# Tuning a nanobody against the Lawsonella ATP synthase epsilon chain

A phenylalanine on a beta strand is the largest nonpolar side chain at this site on the ATP synthase epsilon chain from Lawsonella. Beside it lie the alanine-rich end of a helix and a stretch of exposed backbone.

Target sequence: MADLDVSIVSVDGSVWYGTATSVTSTTVEGEMGILYGRQPILAQMAEDGVVTVHSTDGEFLVFAVSGGFLSCTGANVIVMAEKAMPASDVSLEDVEKKLAALPEDGSGGERAQLRAQIRAAKRLAAA

Starting nanobody: EVQLQASGGGLVQAGGSLRLSCAASRSISDFLRMGWYRQAPGKQRELVASILSNGSTYYPDSVKGRFAISRDNAENTVYLQMNSLKPEDTAVYYCNTLTRTGENFWGQGTQVTVSS

Predicted structure:
């Protein structure tokens, strides 16, 4: 079975790179799964998106991704985001407090980041 | 292969408390998540508490504020403290782990019965 080459990058740099048997992502159209051999696609992710990866090393990985796009061409999958981080790094309590403390106006990008982090952590908590 | 041993179920009056324990055959610091699920007769199994490898906890609204998950890494044991129990909490409770590979392993269920 051929593998995917996956890169998750943010404005701040590379978040994760590796090979995978499958990738899922939350797009504006719904949940999307990627296996080797898929036709090329460029998809806009939900503003509070989640990417999951089953790596060829046998690990299950979950990432919070905000402000992102997913590009799949051949075996290459690239997730490009304003912010991204592993779900395993998310402190749910801290993030929920931070979200509750944000001003209602003028904080849309940061709000999306925190929602993505909450969504990713919940995905891992319920997986 | 992970083996999980759940214990601590029983009969308790509404408003009462109960503490469940789940002992693991491997170091619990190696798992992505440990959790507790429950299943009442005729209902689907539902998550009631999770603790992630970094110590973050998650609870659905139905039990938030009443249930608390915790762990003891030295004893490879995860606990569920259940307070203010209601008859609708009556179910078989299962402990569960999500390994680093994304595989779920389940313990034997323990019956919790809350009388009115």
């Amino acid at each position: 079975m051929a593998d995917l080459d996956v890169s998750i990058v943010s404005v701040d740099g590379s978040v994760w790179y590796g090979t995978a048997t499958s990738v899922t992502s939350t797009t504006v159209e719904g949940e999307m799964g990627i296996l080797y051999g898929r036709q090329p696609i460029l998809a806009q992710m939900a503003e509070d998106g989640v990417v999951t990866v089953h790596s060829t090393d046998g690990e299950f990985l979950v990432f919070a991704v905000s402000g992102g796009f997913l590009s799949c061409t051949g075996a290459n999958v690239i997730v490009m985001a304003e912010k991204a981080m592993p779900a395993s790094d998310v402190s749910l309590e801290d993030v929920e407090k931070k979200l509750a403390a944000l001003p209602e106006d003028g904080s849309g990008g940061e709000r999306a980041q925190l929602r993505a982090q909450i969504r990713a952590a919940k995905r891992l908590a319920a997986a | 292969e992970v083996q999980l041993q759940a214990s601590g179920g029983g009969l308790v009056q509404a408003g009462g408390s109960l503490r469940l324990s789940c002992a693991a055959s491997r170091s619990i610091s190696d798992f992505l998540r440990m959790g507790w699920y429950r299943q009442a007769p005729g209902k689907q199994r539902e998550l009631v508490a999770s603790i992630l490898s970094n110590g973050s906890t998650y609870y659905p609204d139905s039990v938030k504020g009443r249930f608390a998950i915790s762990r003891d890494n030295a004893e490879n044991t995860v606990y569920l403290q259940m307070n203010s129990l209601k008859p609708e909490d009556t179910a078989v409770y299962y402990c569960n782990t999500l390994t680093r590979t994304g595989e779920n392993f389940w313990g034997q269920g323990t019956q919790v019965t809350v009388s009115s």

All structures and changes in binding described here were computed, and none was checked by experiment. Residues are numbered sequentially along each chain, without an antibody numbering scheme.

In the starting model, the nanobody's CDR1 and CDR2 loops gathered around target Leu124 and Ala125. CDR2 also reached target Ser88, Val90 and Leu92, while CDR3 met the strand carrying target Phe60. Each variant added one mutation to the template, meaning the best design so far, and was compared with it.

## 1. Ser50Glu

Ser50Glu, in CDR2, was expected to hurt binding severely and was dropped. The serine had rested against target Ala125 and hydrogen-bonded to its backbone, whereas the variant had no reliable binding pose. Glutamate is longer, is charged and cannot donate a hydrogen bond, so it probably suited this close approach poorly.

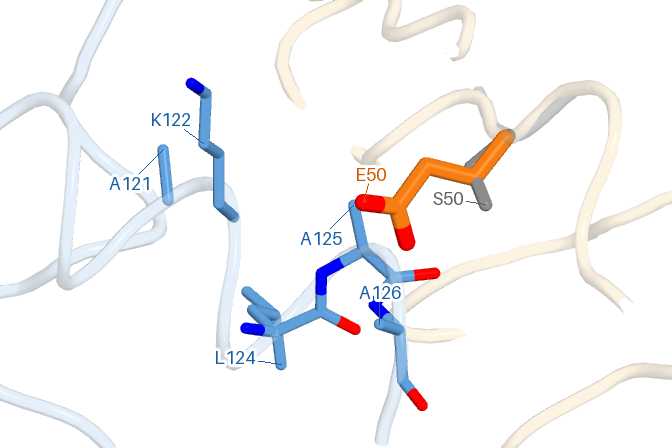
Ser50Glu laid onto the template's pose near target Ala125, with the old side chain gray, the new one orange and target residues blue. The close-ups each come from a single predicted structure, whose polar contacts are dashed; the text follows the consensus of the predictions, so the two can differ.

## 2. Leu32Lys

The CDR1 mutation Leu32Lys was expected to hurt, so leucine stayed. Both side chains lay against target Phe60 and Leu124, and lysine added a hydrogen bond to the Phe60 backbone. Binder Leu98 and Asn104 also gained contacts with target Ala127. The cost of placing a charge against a nonpolar patch may have outweighed these additions.

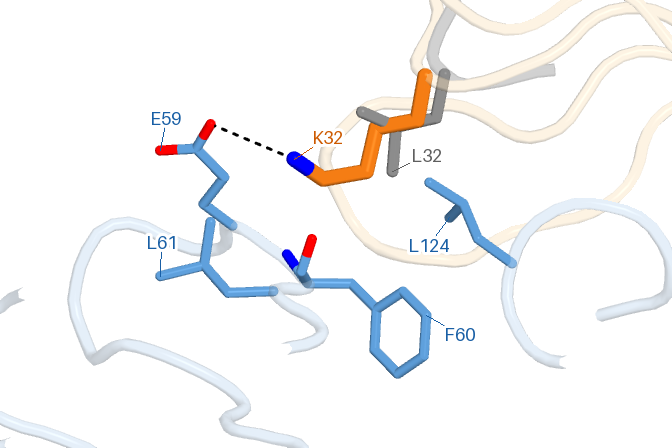
Leu32Lys beside target Glu59, Phe60, Leu61 and Leu124.

## 3. Thr101Ser

Thr101Ser, in CDR3, was expected to help, and this variant became the template. Threonine had pressed against target Gly58, while serine only grazed target His54, Gly58, Glu59 and Phe60. No new bond explained the gain. Removing a methyl group while keeping the hydroxyl may have let the loop settle more easily beside the strand.

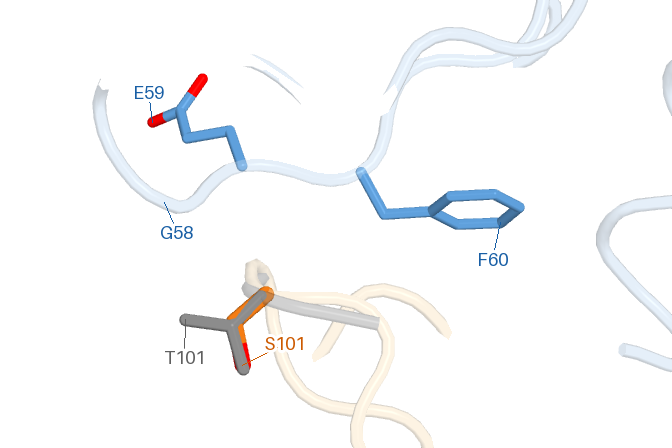
Thr101Ser with target Gly58, Glu59 and Phe60.

## 4. Leu52Tyr

In CDR2, Leu52Tyr was expected to hurt greatly and was set aside. Leucine had fitted against target Leu124 and Ala125, but with tyrosine the nanobody could not be placed confidently. A long, rigid ring was probably too bulky for this face of the helix.

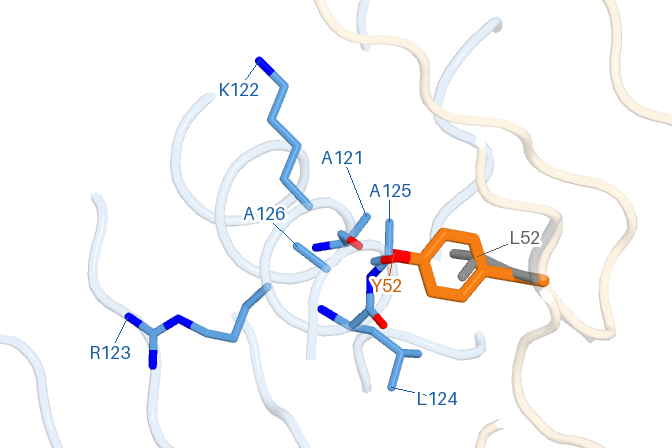
Leu52Tyr laid onto the template's pose beside target Ala121 through Ala126.

## 5. Ser56Ala

Ser56Ala, also in CDR2, was expected to hurt badly, leaving the template unchanged. Serine had hydrogen-bonded to the backbone of target Val90 and Leu92, and the variant gave no dependable pose. Alanine differs only in lacking the hydroxyl, which suggests that this small polar group helped anchor the loop.

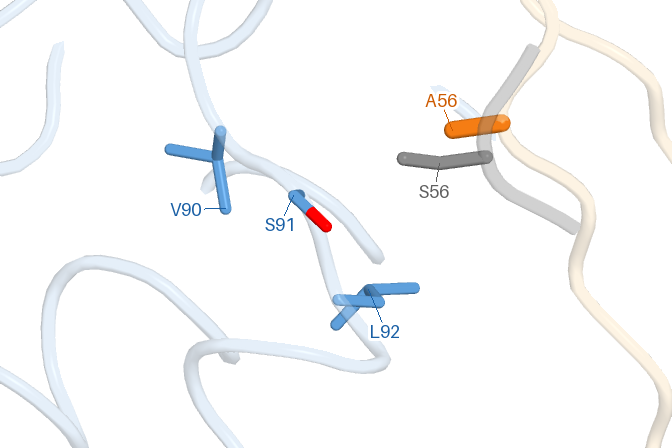
Ser56Ala near target Val90, Ser91 and Leu92.

## 6. Thr99Val

The CDR3 mutation Thr99Val was expected to help and joined Ser101 in the template. Neither threonine nor valine made steady contact with the target, but the neighboring binder Arg100 gained a salt bridge to target Glu59. Valine keeps threonine's branched shape while replacing its hydroxyl with a methyl group. It may have acted indirectly, favoring a loop shape that presented the arginine better.

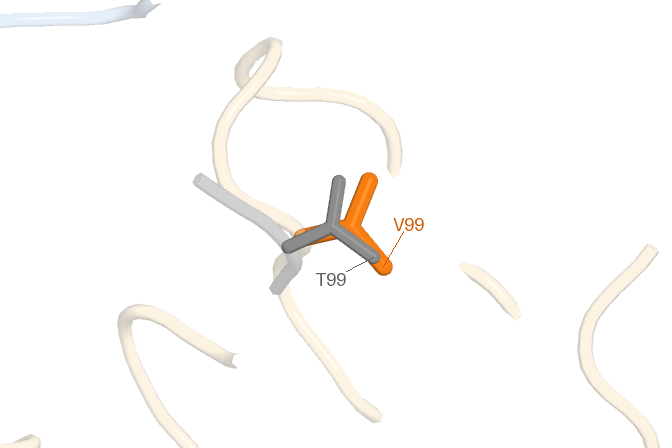
Thr99Val, with no target residue close enough to be drawn.

## 7. Arg33Ile

Arg33Ile, in CDR1, was expected to hurt severely and was not kept. Arginine had leaned on target Ala125 and hydrogen-bonded to the backbone of Ala125 and Ala127. No convincing pose emerged with isoleucine. The end of a helix exposes carbonyl oxygens, and a short hydrocarbon side chain presumably left them without a partner.

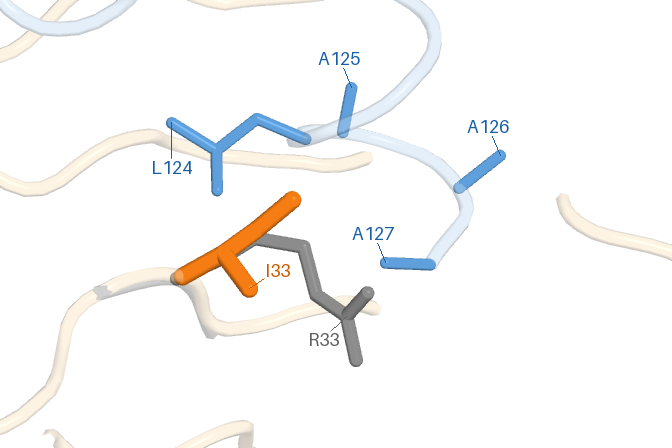
Arg33Ile laid onto the template's pose near target Leu124 through Ala127.

## 8. Arg33Lys

At the same position, Arg33Lys was expected to make little difference, and the template retained arginine. Lysine preserved the contact with target Ala125 and the backbone hydrogen bonds to Ala125 and Ala127, although binder Asn104 lost its bond to Ala127. Taken with the isoleucine result, this suggested that the position needed a long, positively charged hydrogen-bond donor, and that either basic residue could serve.

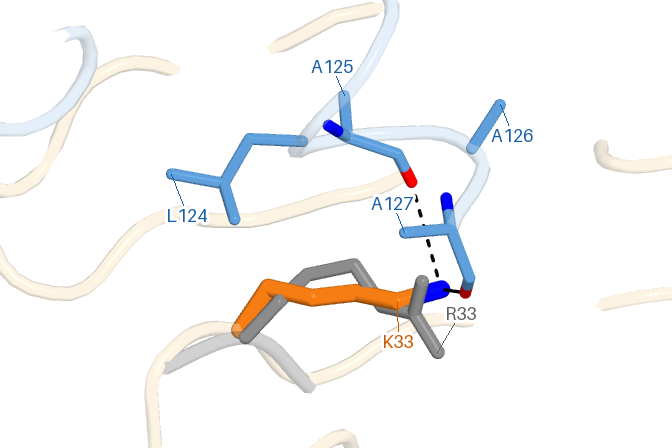
Arg33Lys beside target Leu124 through Ala127.

## 9. Arg100Tyr

Arg100Tyr, in CDR3, was expected to hurt greatly and was discarded. Arginine had formed the salt bridge with target Glu59, while its backbone hydrogen-bonded to that of target Phe60. The variant could not be positioned reliably. Tyrosine could in principle keep a backbone bond, so the lost charge or the ring's bulk was the likelier cause.

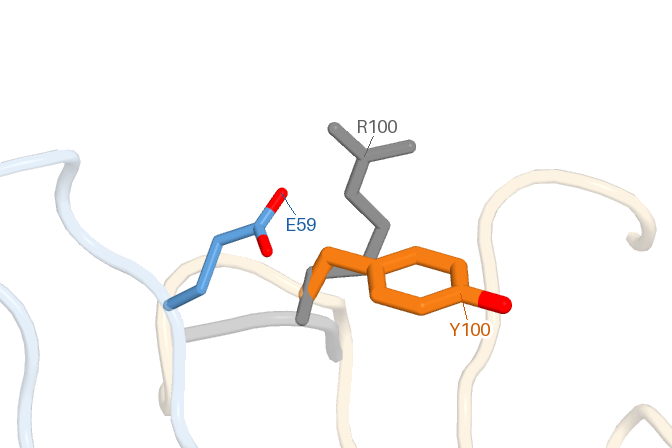
Arg100Tyr laid onto the template's pose near target Glu59.

## 10. Asn54Val

In CDR2, Asn54Val was expected to hurt badly, so asparagine remained. It had hydrogen-bonded to the backbone of target Ser88 and Val90, and with valine the pose became uncertain. Valine's side chain cannot form such bonds, which probably deprived the loop of a polar anchor.

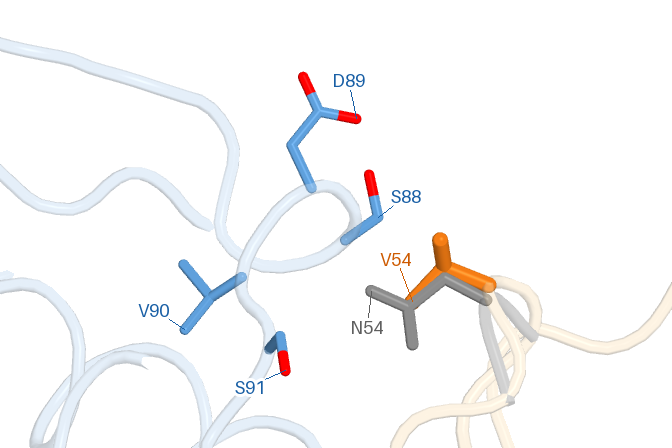
Asn54Val with target Ser88, Asp89, Val90 and Ser91.

## 11. Arg100Ile

The CDR3 mutation Arg100Ile was expected to hurt severely and was dropped. Where arginine had engaged target Glu59 and the Phe60 backbone, isoleucine yielded no trustworthy pose. An aromatic and an aliphatic replacement had now fared alike, pointing to what both lacked: a positive charge able to reach the glutamate.

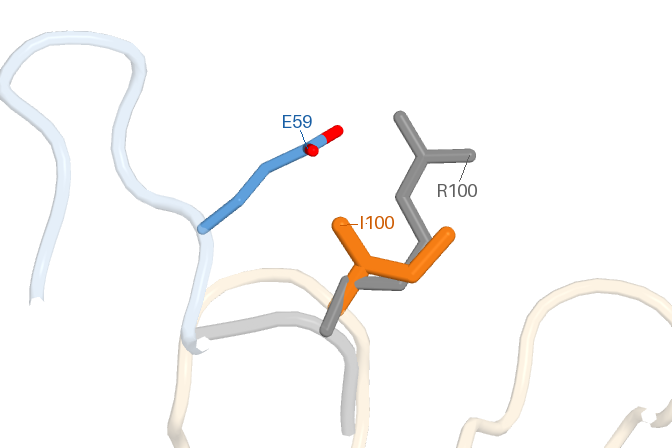
Arg100Ile laid onto the template's pose beside target Glu59.

## 12. Asn104Asp

Asn104Asp, late in CDR3, was expected to hurt and was not carried forward. In the template, asparagine hydrogen-bonded to the backbone of target Ala127, which aspartate scarcely reached. Binder Arg33 traded its hydrogen bond to Ala127 for one to target Leu124 and came to rest against both. Binder Leu32 lost contact with Leu124, and binder Ser56 lost its bond to target Val90. Replacing a donor with a negative charge near the target's last residue may have unsettled the wider interface.

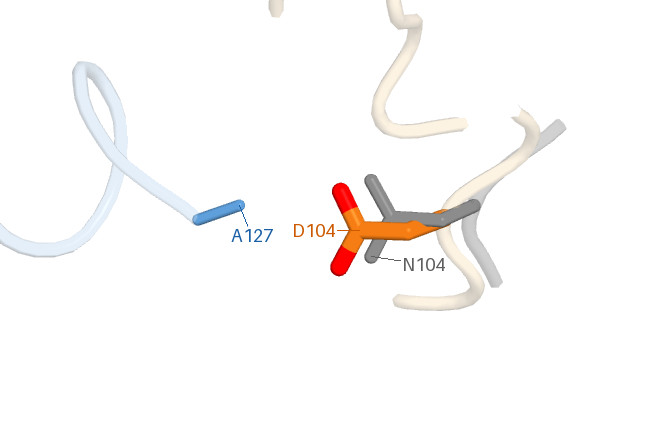
Asn104Asp near target Ala127.

## 13. Ser101Arg

Ser101Arg, in CDR3, was expected to hurt, and the template kept serine. Like serine, arginine only brushed target His54, Gly58, Glu59 and Phe60, forming no salt bridge, while binder Leu98 lost its contact with target Ala127. Serine had now outperformed both threonine and arginine, suggesting a preference for a small side chain here.

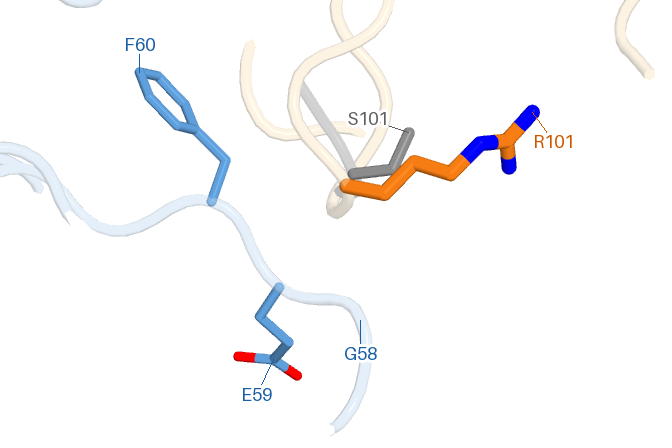
Ser101Arg with target Gly58, Glu59 and Phe60.

## 14. Asn54His

The CDR2 mutation Asn54His was expected to hurt, though less than valine had, and was set aside. Histidine kept the hydrogen bonds to the backbone of target Ser88 and Val90 and also pressed against Ser88. However, binder Ser56 lost its bond to Val90, and binder Arg100 lost its salt bridge to target Glu59. The larger ring may have preserved local bonding at the price of shifting other contacts.

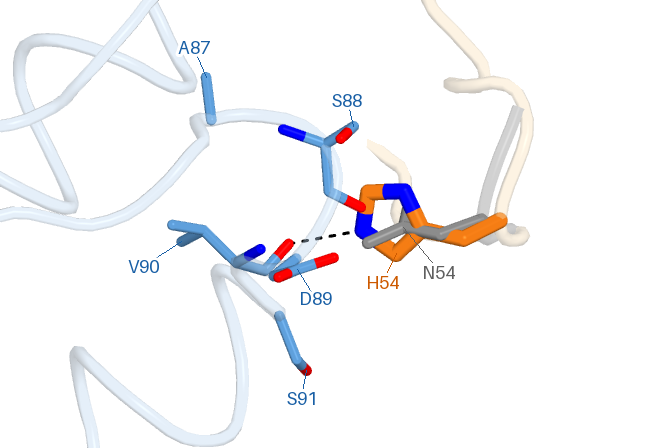
Asn54His beside target Ala87 through Ser91.

## 15. Leu98Tyr

Leu98Tyr, in CDR3, was expected to hurt greatly, so leucine stayed. It had touched target Phe60 in the starting design and lay against target Ala127 in the template. The variant had no reliable pose, perhaps because tyrosine could not fit between the strand and the helix end.

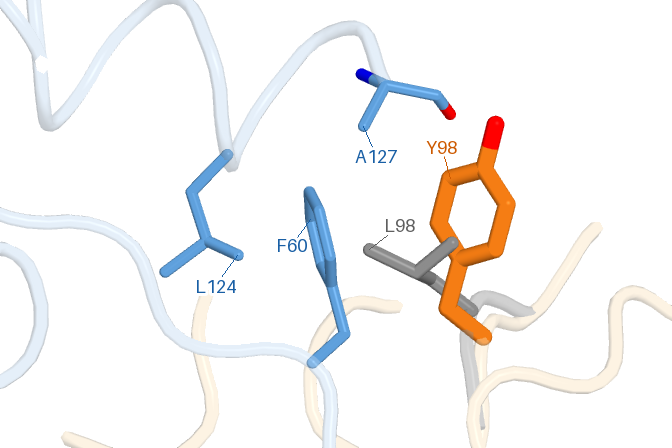
Leu98Tyr laid onto the template's pose near target Phe60, Leu124 and Ala127.

## The resulting design

The best design carried Thr99Val and Thr101Ser. It was predicted to bind far better than the starting nanobody, with moderate confidence in its modelled interface.

Final sequence: EVQLQASGGGLVQAGGSLRLSCAASRSISDFLRMGWYRQAPGKQRELVASILSNGSTYYPDSVKGRFAISRDNAENTVYLQMNSLKPEDTAVYYCNTLVRSGENFWGQGTQVTVSS

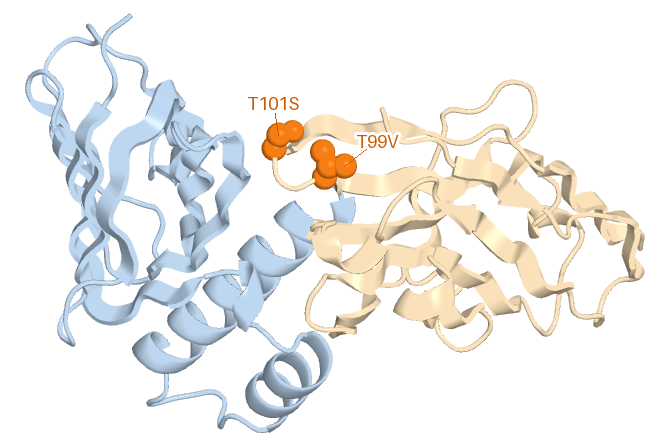
The whole final complex, with the target pale blue, the binder pale orange and the side chains changed by Thr99Val and Thr101Ser as orange spheres.

## What this target wants from a binder

The predictions favored hydrogen-bond donors facing the target's exposed backbone. Binder Ser50, Asn104 and arginine or lysine at position 33 served the helix end around target Ala125 and Ala127. Binder Asn54 and Ser56 served the stretch around target Ser88 and Val90. At the strand, binder Arg100 supplied a positive partner for target Glu59.

For the nonpolar contacts, the predictions favored leucine at binder positions 32, 52 and 98. Binder Leu47 and Tyr58 also lay against the target but were never varied. The predicted gains came from modest changes on either side of Arg100: a nonpolar valine at 99 and a small serine at 101.

The changes to avoid, according to the predictions, were removing donors or the charge at binder position 100, placing acids at 50 or 104, putting lysine at 32, and adding bulk at 52, 54, 98 or 101.